# Fitting a minibinder to the aromatic surface of a peroxiredoxin

The surface this binder covers, on a peroxiredoxin from Micrococcaceae, is made mostly of loops and one helix. Aromatic side chains run across it, with charged residues among them. The binder is a 67-residue miniprotein that meets this surface with two helices and an N-terminal loop.

Target sequence: MVTGSSLPAPAAGQHAPAFALSNQYGELIESSAMGEDAFFLVFYPFAFSAVCGSELEELQKIHSEFTAQGVRILGISVDHKFALRTYAEQIHCGFDLLADFWPHGAVAKRYGAFNLESGAATRNTFLIQGERIIDSFSSPIHQARAITRYRQALELLK

Starting binder: DEDDNDGGAPVNEEEMAEMKQITFDYHDVYRRTGDPEKAREQFYRQPRPYMKKLKARIARDAAARGQ

Here is the predicted structure of the unmutated complex.
Amino acid sequence: MVTGSSLPAPAAGQHAPAFALSNQYGELIESSAMGEDAFFLVFYPFAFSAVCGSELEELQKIHSEFTAQGVRILGISVDHKFALRTYAEQIHCGFDLLADFWPHGAVAKRYGAFNLESGAATRNTFLIQGERIIDSFSSPIHQARAITRYRQALELLK
Amino acid sequence: DEDDNDGGAPVNEEEMAEMKQITFDYHDVYRRTGDPEKAREQFYRQPRPYMKKLKARIARDAAARGQ
Repeated sequence: MVTGSSLPAPAAGQHAPAFALSNQYGELIESSAMGEDAFFLVFYPFAFSAVCGSELEELQKIHSEFTAQGVRILGISVDHKFALRTYAEQIHCGFDLLADFWPHGAVAKRYGAFNLESGAATRNTFLIQGERIIDSFSSPIHQARAITRYRQALELLK
Repeated sequence: DEDDNDGGAPVNEEEMAEMKQITFDYHDVYRRTGDPEKAREQFYRQPRPYMKKLKARIARDAAARGQ
């Protein structure tokens, strides 16, 4: 259950909302440039939080399982790219962290992954391919998403 | 000099702590006011040396990766 979201999250089979956001290196990452390549869009509340940190570090530890299958991981929060660049160094993150900073949380809102009370993203993950939602899952704000659930999602691409 | 001495050096502990505090203050302003413009203004008010270093580093990275 995703509390505090202003819009329902898009369901499997529905069109994935488009985005064009800077990563922590200042590079523009556009959903339209992905073609048929699959990627996880991993919303998280904000940089430097303890729960977010351990969750993203766990994803980094298994990042090679994703890249071996040609699947990208894109983290996304409302933080500025300066914060994200610093955060990526802190947790040794090798995947992109996207800055949904301005307009504040605009992409999170389109994905139903924006908490209106906190002004931060929720813990929703979307697997996207061909501009469609293939799978989605979430956890409560204080609970990391399970690695096994990511592996389940990868099986859908086979 | 427009290019600070950021030759790709890692963020040191003081810079890390400073950015963490800036980030937490940003979210606190948003939570207290509900106003993203005020939070954005507060974010850009932070100490200039580290922000200048990051701005230069990111501009350099984007140019190199955009090739």

Every structure and outcome here is computed, and none comes from a measurement. Each mutant is built on, and compared with, the best design so far, called the reference.

At the start, binder helix 1 lies across the target's F46, F48 and H104. Helix 2 runs from the target's F101 and W102, past F82, to Y25 and E27.

## Helix 2 and the target's F82

R40→Q + Y50→F + L54→R is predicted to bind far worse than the starting design. Q40 still rests against target F101 and W102, but F50 lacks the hydroxyl that hydrogen-bonds to target T86. R54 gives up leucine's contact with target F82 and brings a positive charge near target R85. Any of these changes could contribute, and none is kept.

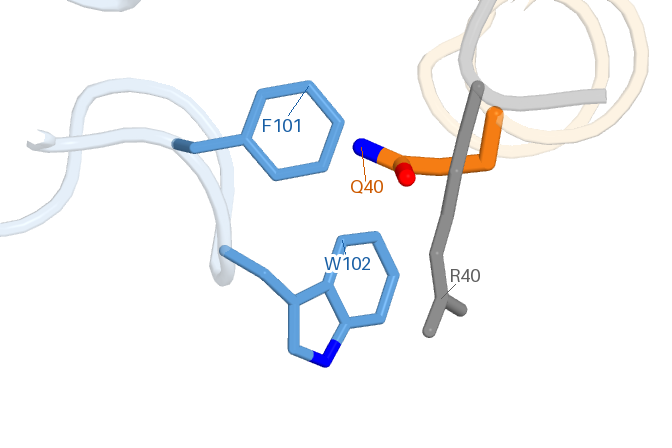
R40→Q beside target F101 and W102, with the old side chain in gray, the new one in orange and target residues in blue. Each close-up shows one of several predicted models, with close polar atoms joined by dashes; some don't hold up in repeat predictions, and the text doesn't count them.

Q21→R + L54→F + I58→A ranks better and becomes the reference. Position 21 has no lasting contact before or after. F54 meets target F82 as leucine does, while the small A58 keeps F82 but lets go of target Y25 and K81. An aromatic partner may suit F82, although the three replacements cannot be credited separately.

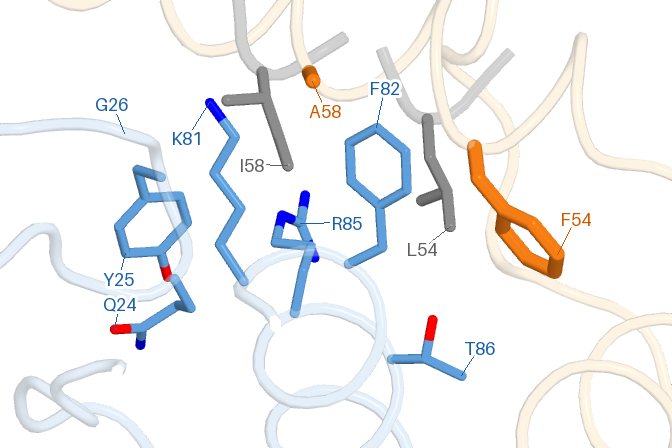
I58→A and L54→F, with target residues including Y25, K81 and F82.

N5→D + V11→E + F54→L is predicted to weaken binding. D5 only grazes target K81 and F82, and E11 loses the backbone hydrogen bond to target E89. L54 still touches F82, but binder R57 parts from target R85 and E89. The result fits a preference for phenylalanine at 54, though the loop changes could equally explain it.

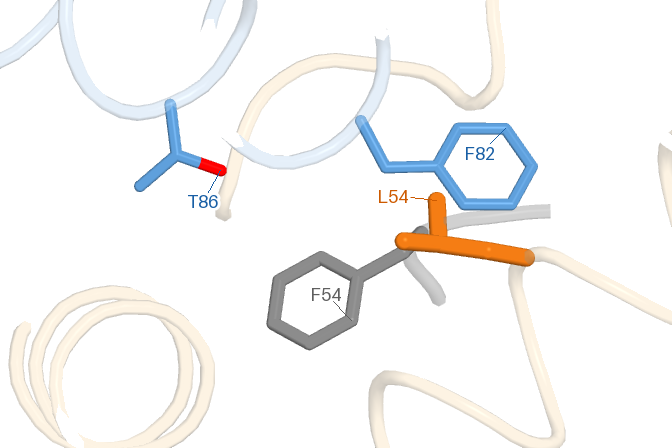
F54→L next to target F82 and T86.

## Around the target's F101, W102 and S118

R31→A is predicted to be neutral, so the reference keeps its arginine. R31 only brushes target S118 and alanine makes no stable contact, which suggests there is little to lose at this edge.

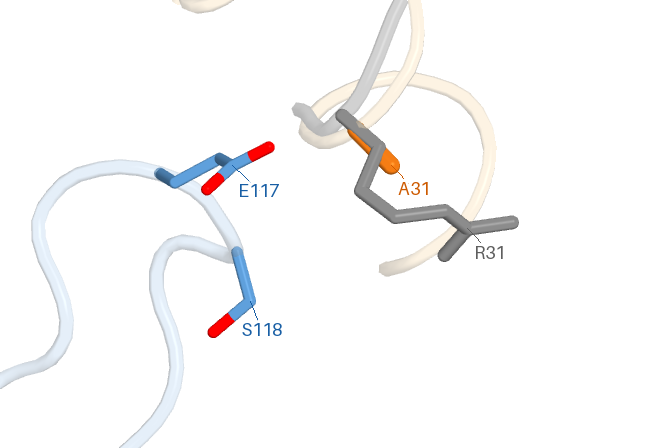
R31→A near target E117 and S118.

Y26→I + R40→E + F54→G ranks far worse. This mutant cannot be placed reliably on the target, so its contacts are unknown. The replacements remove the tyrosine that lies against target F101 and hydrogen-bonds to H104, reverse the charge beside target W102, and strip away a ring that meets target F82. Glycine may also loosen the helix.

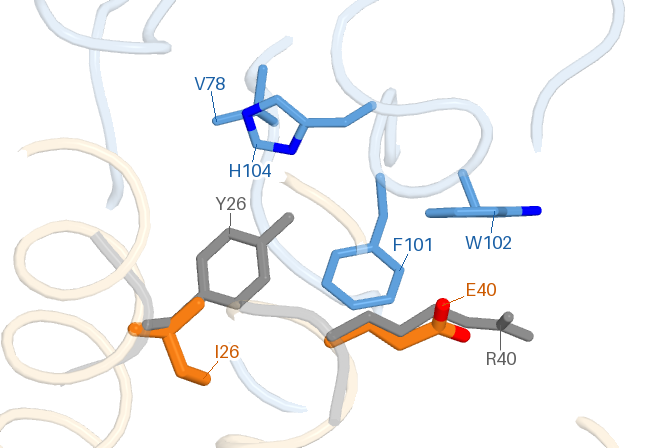
R40→E and Y26→I, with target V78, F101, W102 and H104.

E37→R + R40→W + D61→N is predicted to diminish binding greatly. R37 stays against target W102, but W40 touches only target F101, where arginine reaches both rings. N61 loses target Y25 and the salt bridge to target R85, and just skims target E27. With both ends of helix 2 altered, no single cause stands out.

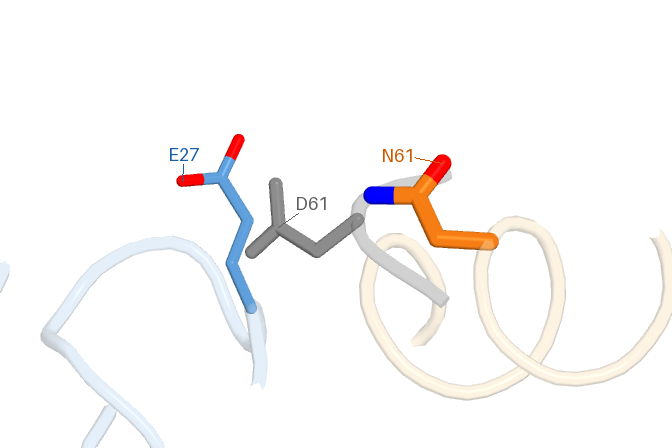
D61→N near target E27, with the old binder laid onto the new pose.

## The middle of helix 2, facing the target's H80 and F82

With F43→R, the design is predicted to bind worse. Phenylalanine sits against target H80 and F101, whereas arginine finds no lasting partner. Binder Y44 gains contact with F101 but loses its hydrogen bond to H80. A flexible, charged side chain seems a poor substitute for a ring here.

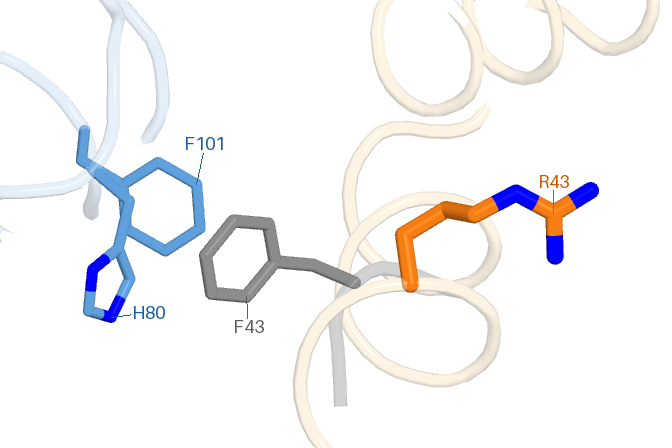
F43→R beside target H80 and F101.

P47→F is predicted to strengthen binding, and it joins the reference. Proline makes no consistent contact, while phenylalanine reaches target F82. Elsewhere, binder V11 settles against target T86 and E89, and binder Y26 gains a hydrogen bond to the backbone of target V78, though binder R57 loses its salt bridge to E89. The benefit may come from covering more of F82, from removing a proline from a helix, or from both.

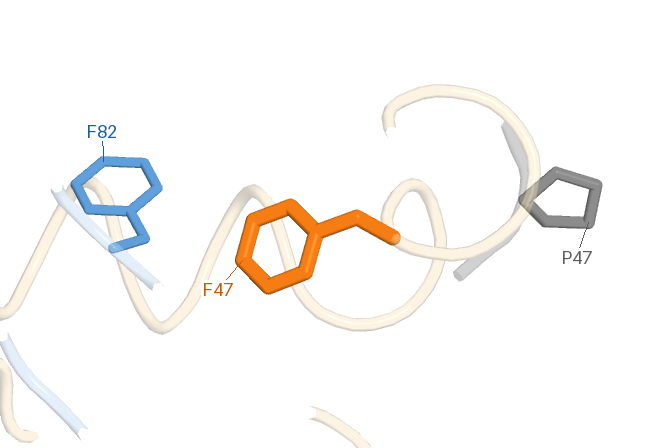
P47→F beside target F82, with the old binder laid onto the new pose.

## The target's R85 and the aromatic patches

D61→N, this time alone, ranks worse. Asparagine is about the size of aspartate and still lies against target Y25, but the salt bridge to target R85 disappears. That points to the negative charge as the useful feature.

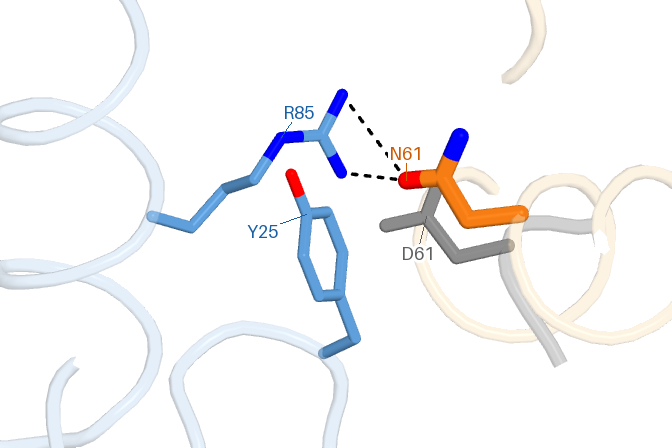
D61→N with target Y25 and R85.

A9→H leaves predicted binding about the same and is not carried forward. Either residue at this loop position makes only glancing contact with target R85 and E89, so histidine appears to add nothing.

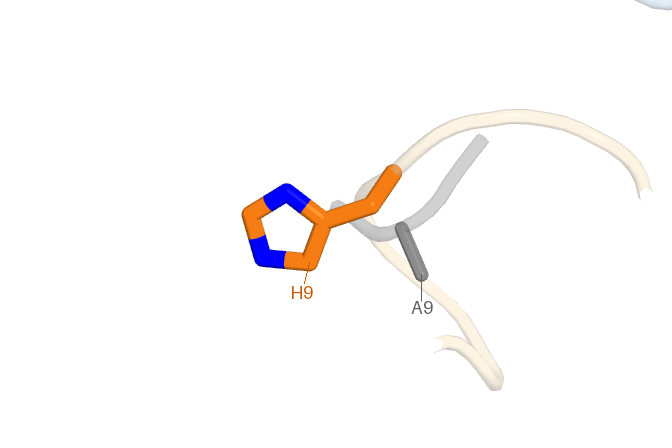
A9→H, with no target residue close enough to be drawn.

R40→K + F47→Y + A58→V ranks about level with the reference, which stays unchanged. K40 keeps target F101 and W102, Y47 touches target H80 as well as F82, and V58 loses alanine's contact with F82. Lysine preserves a positive charge and tyrosine a ring, so both may be tolerated, although gains and losses could be cancelling.

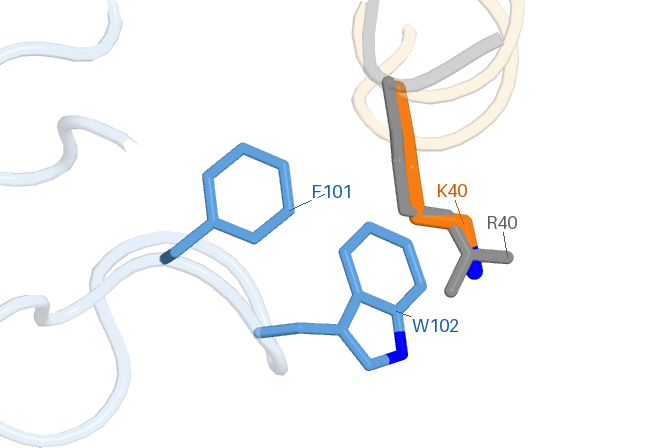
R40→K against target F101 and W102.

## The end of helix 2 and the target's R85 and E27

R57→E is predicted to be deleterious. R57 lies against target R85, close to a like charge, and glutamate turns that pairing into a salt bridge, which would normally look attractive. The only contact lost is between binder V11 and target T86, so the contacts do not readily explain the outcome.

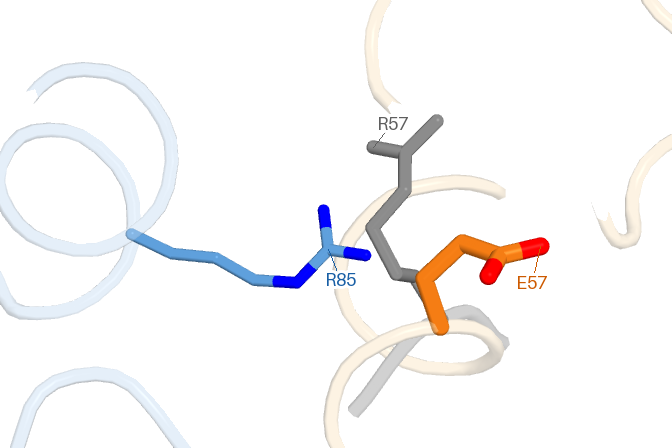
R57→E beside target R85.

For R65→K, predicted binding is far worse. Arginine lies against target Y25 and E27 and forms a salt bridge with E27, while lysine holds neither. Binder V11 also loses its grip on target T86 and E89. Charge alone seems insufficient: arginine's longer reach and flat guanidinium group may let it engage a ring and a carboxylate together.

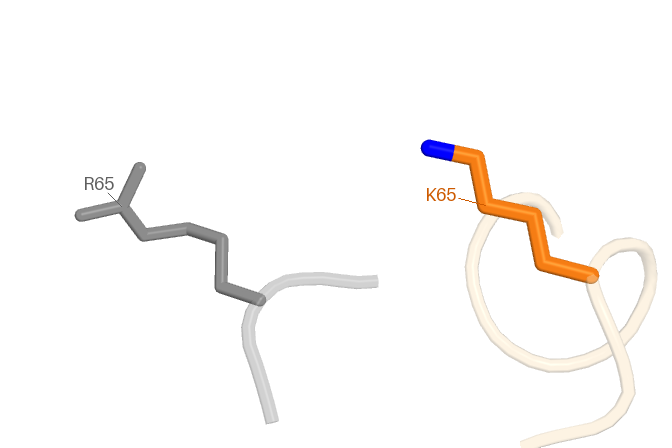
R65→K, with the old binder laid onto the new pose and no target residue near enough to be drawn.

## The target's aromatic loops at W102 and F48

E37→D is predicted to weaken binding sharply. Aspartate keeps the charge but is one methylene shorter, and it scarcely reaches target W102, on which glutamate rests. Binder P36 loses W102 too. Side-chain length appears to matter for holding this ring.

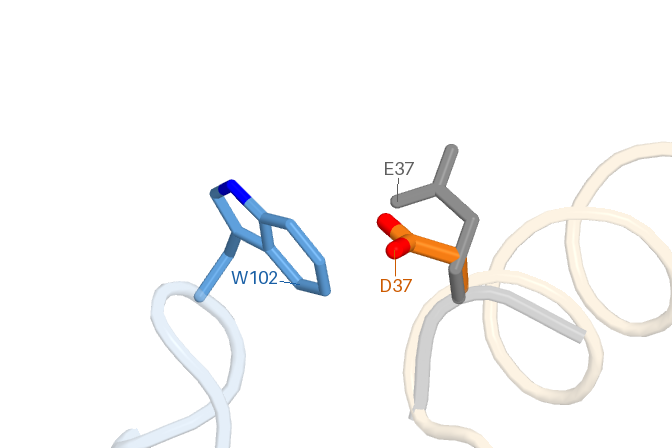
E37→D next to target W102.

R40→M ranks far worse. Methionine still touches target F101 and W102, while the distant binder V11 comes away from target T86 and E89. A positive charge beside aromatic rings can form cation–π interactions, which methionine cannot supply. That reading fits the lysine mutant holding level and the glutamine, glutamate and tryptophan mutants falling far behind, although all of those carry other replacements.

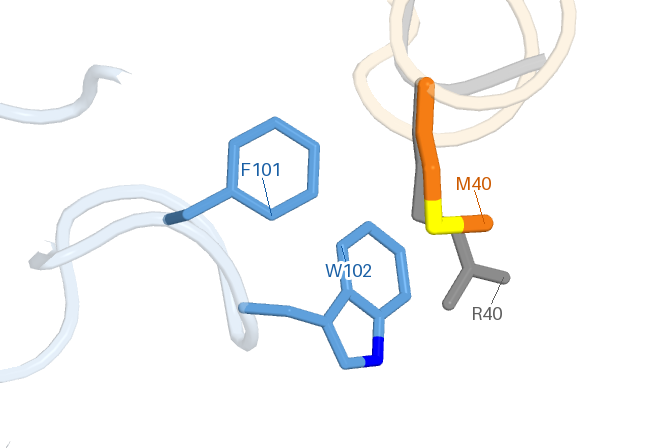
R40→M with target F101 and W102.

F24→H is predicted to be strongly deleterious. On helix 1, F24 nestles against target F46 and F48, whereas histidine loses F46 and only grazes F48. Binder V11 again loses target T86 and E89. The smaller, more polar ring is probably a poor match for this hydrophobic pair.

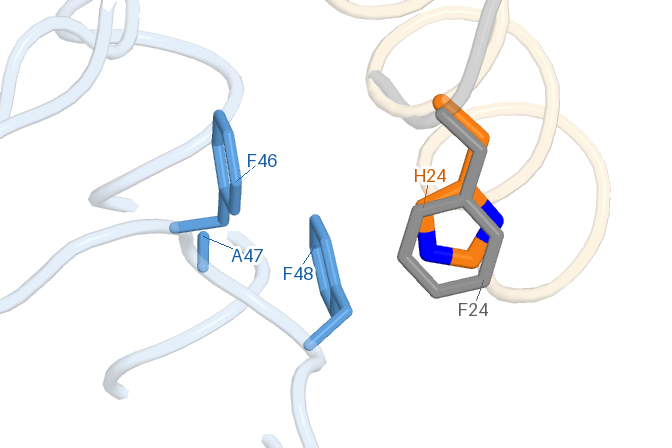
F24→H beside target F46, A47 and F48.

## The whole interface

The best design overall carries Q21→R + P47→F + L54→F + I58→A. It ranks far better than the start, and its interface is predicted with confidence.

Final binder: DEDDNDGGAPVNEEEMAEMKRITFDYHDVYRRTGDPEKAREQFYRQFRPYMKKFKARAARDAAARGQ

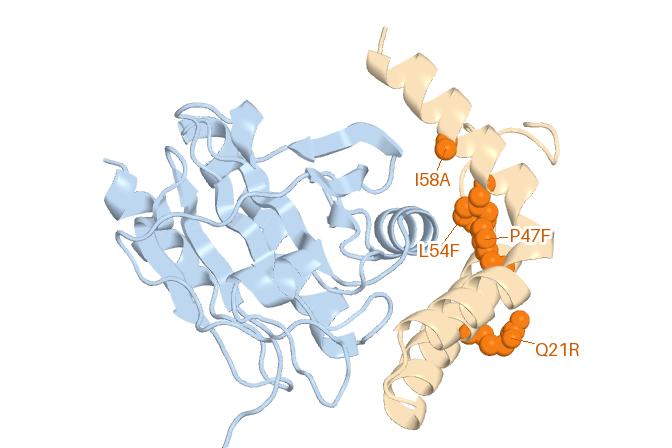
The final complex, with the target in pale blue, the binder in pale orange and side chains that differ from the start as orange spheres.

The predictions favor a binder that covers the target's rings with rings of its own: F24 against target F46 and F48, F43 against target H80, and F47 against target F82. Binder F54 also meets F82, though its benefit is never isolated. Binder Y26 and H27 hydrogen-bond to target H104 and D79, respectively, but neither is tested alone.

Along helix 2, the predictions favor particular charged side chains. Near target W102, these are the longer acid, glutamate, at binder position 37 and a positive residue at 40. At the other end, they are aspartate at 61 for target R85 and arginine at 65 for target Y25 and E27. Binder positions 9 and 31 appear indifferent to the replacements tried.

The changes to avoid, on these predictions, are polar substitutes for the binder's phenylalanines at 24 and 43, loss of charge at 40 or 61, and shorter side chains at 37 or 65, even with the charge preserved. Glutamate at 57 is also disfavored, despite the salt bridge it adds.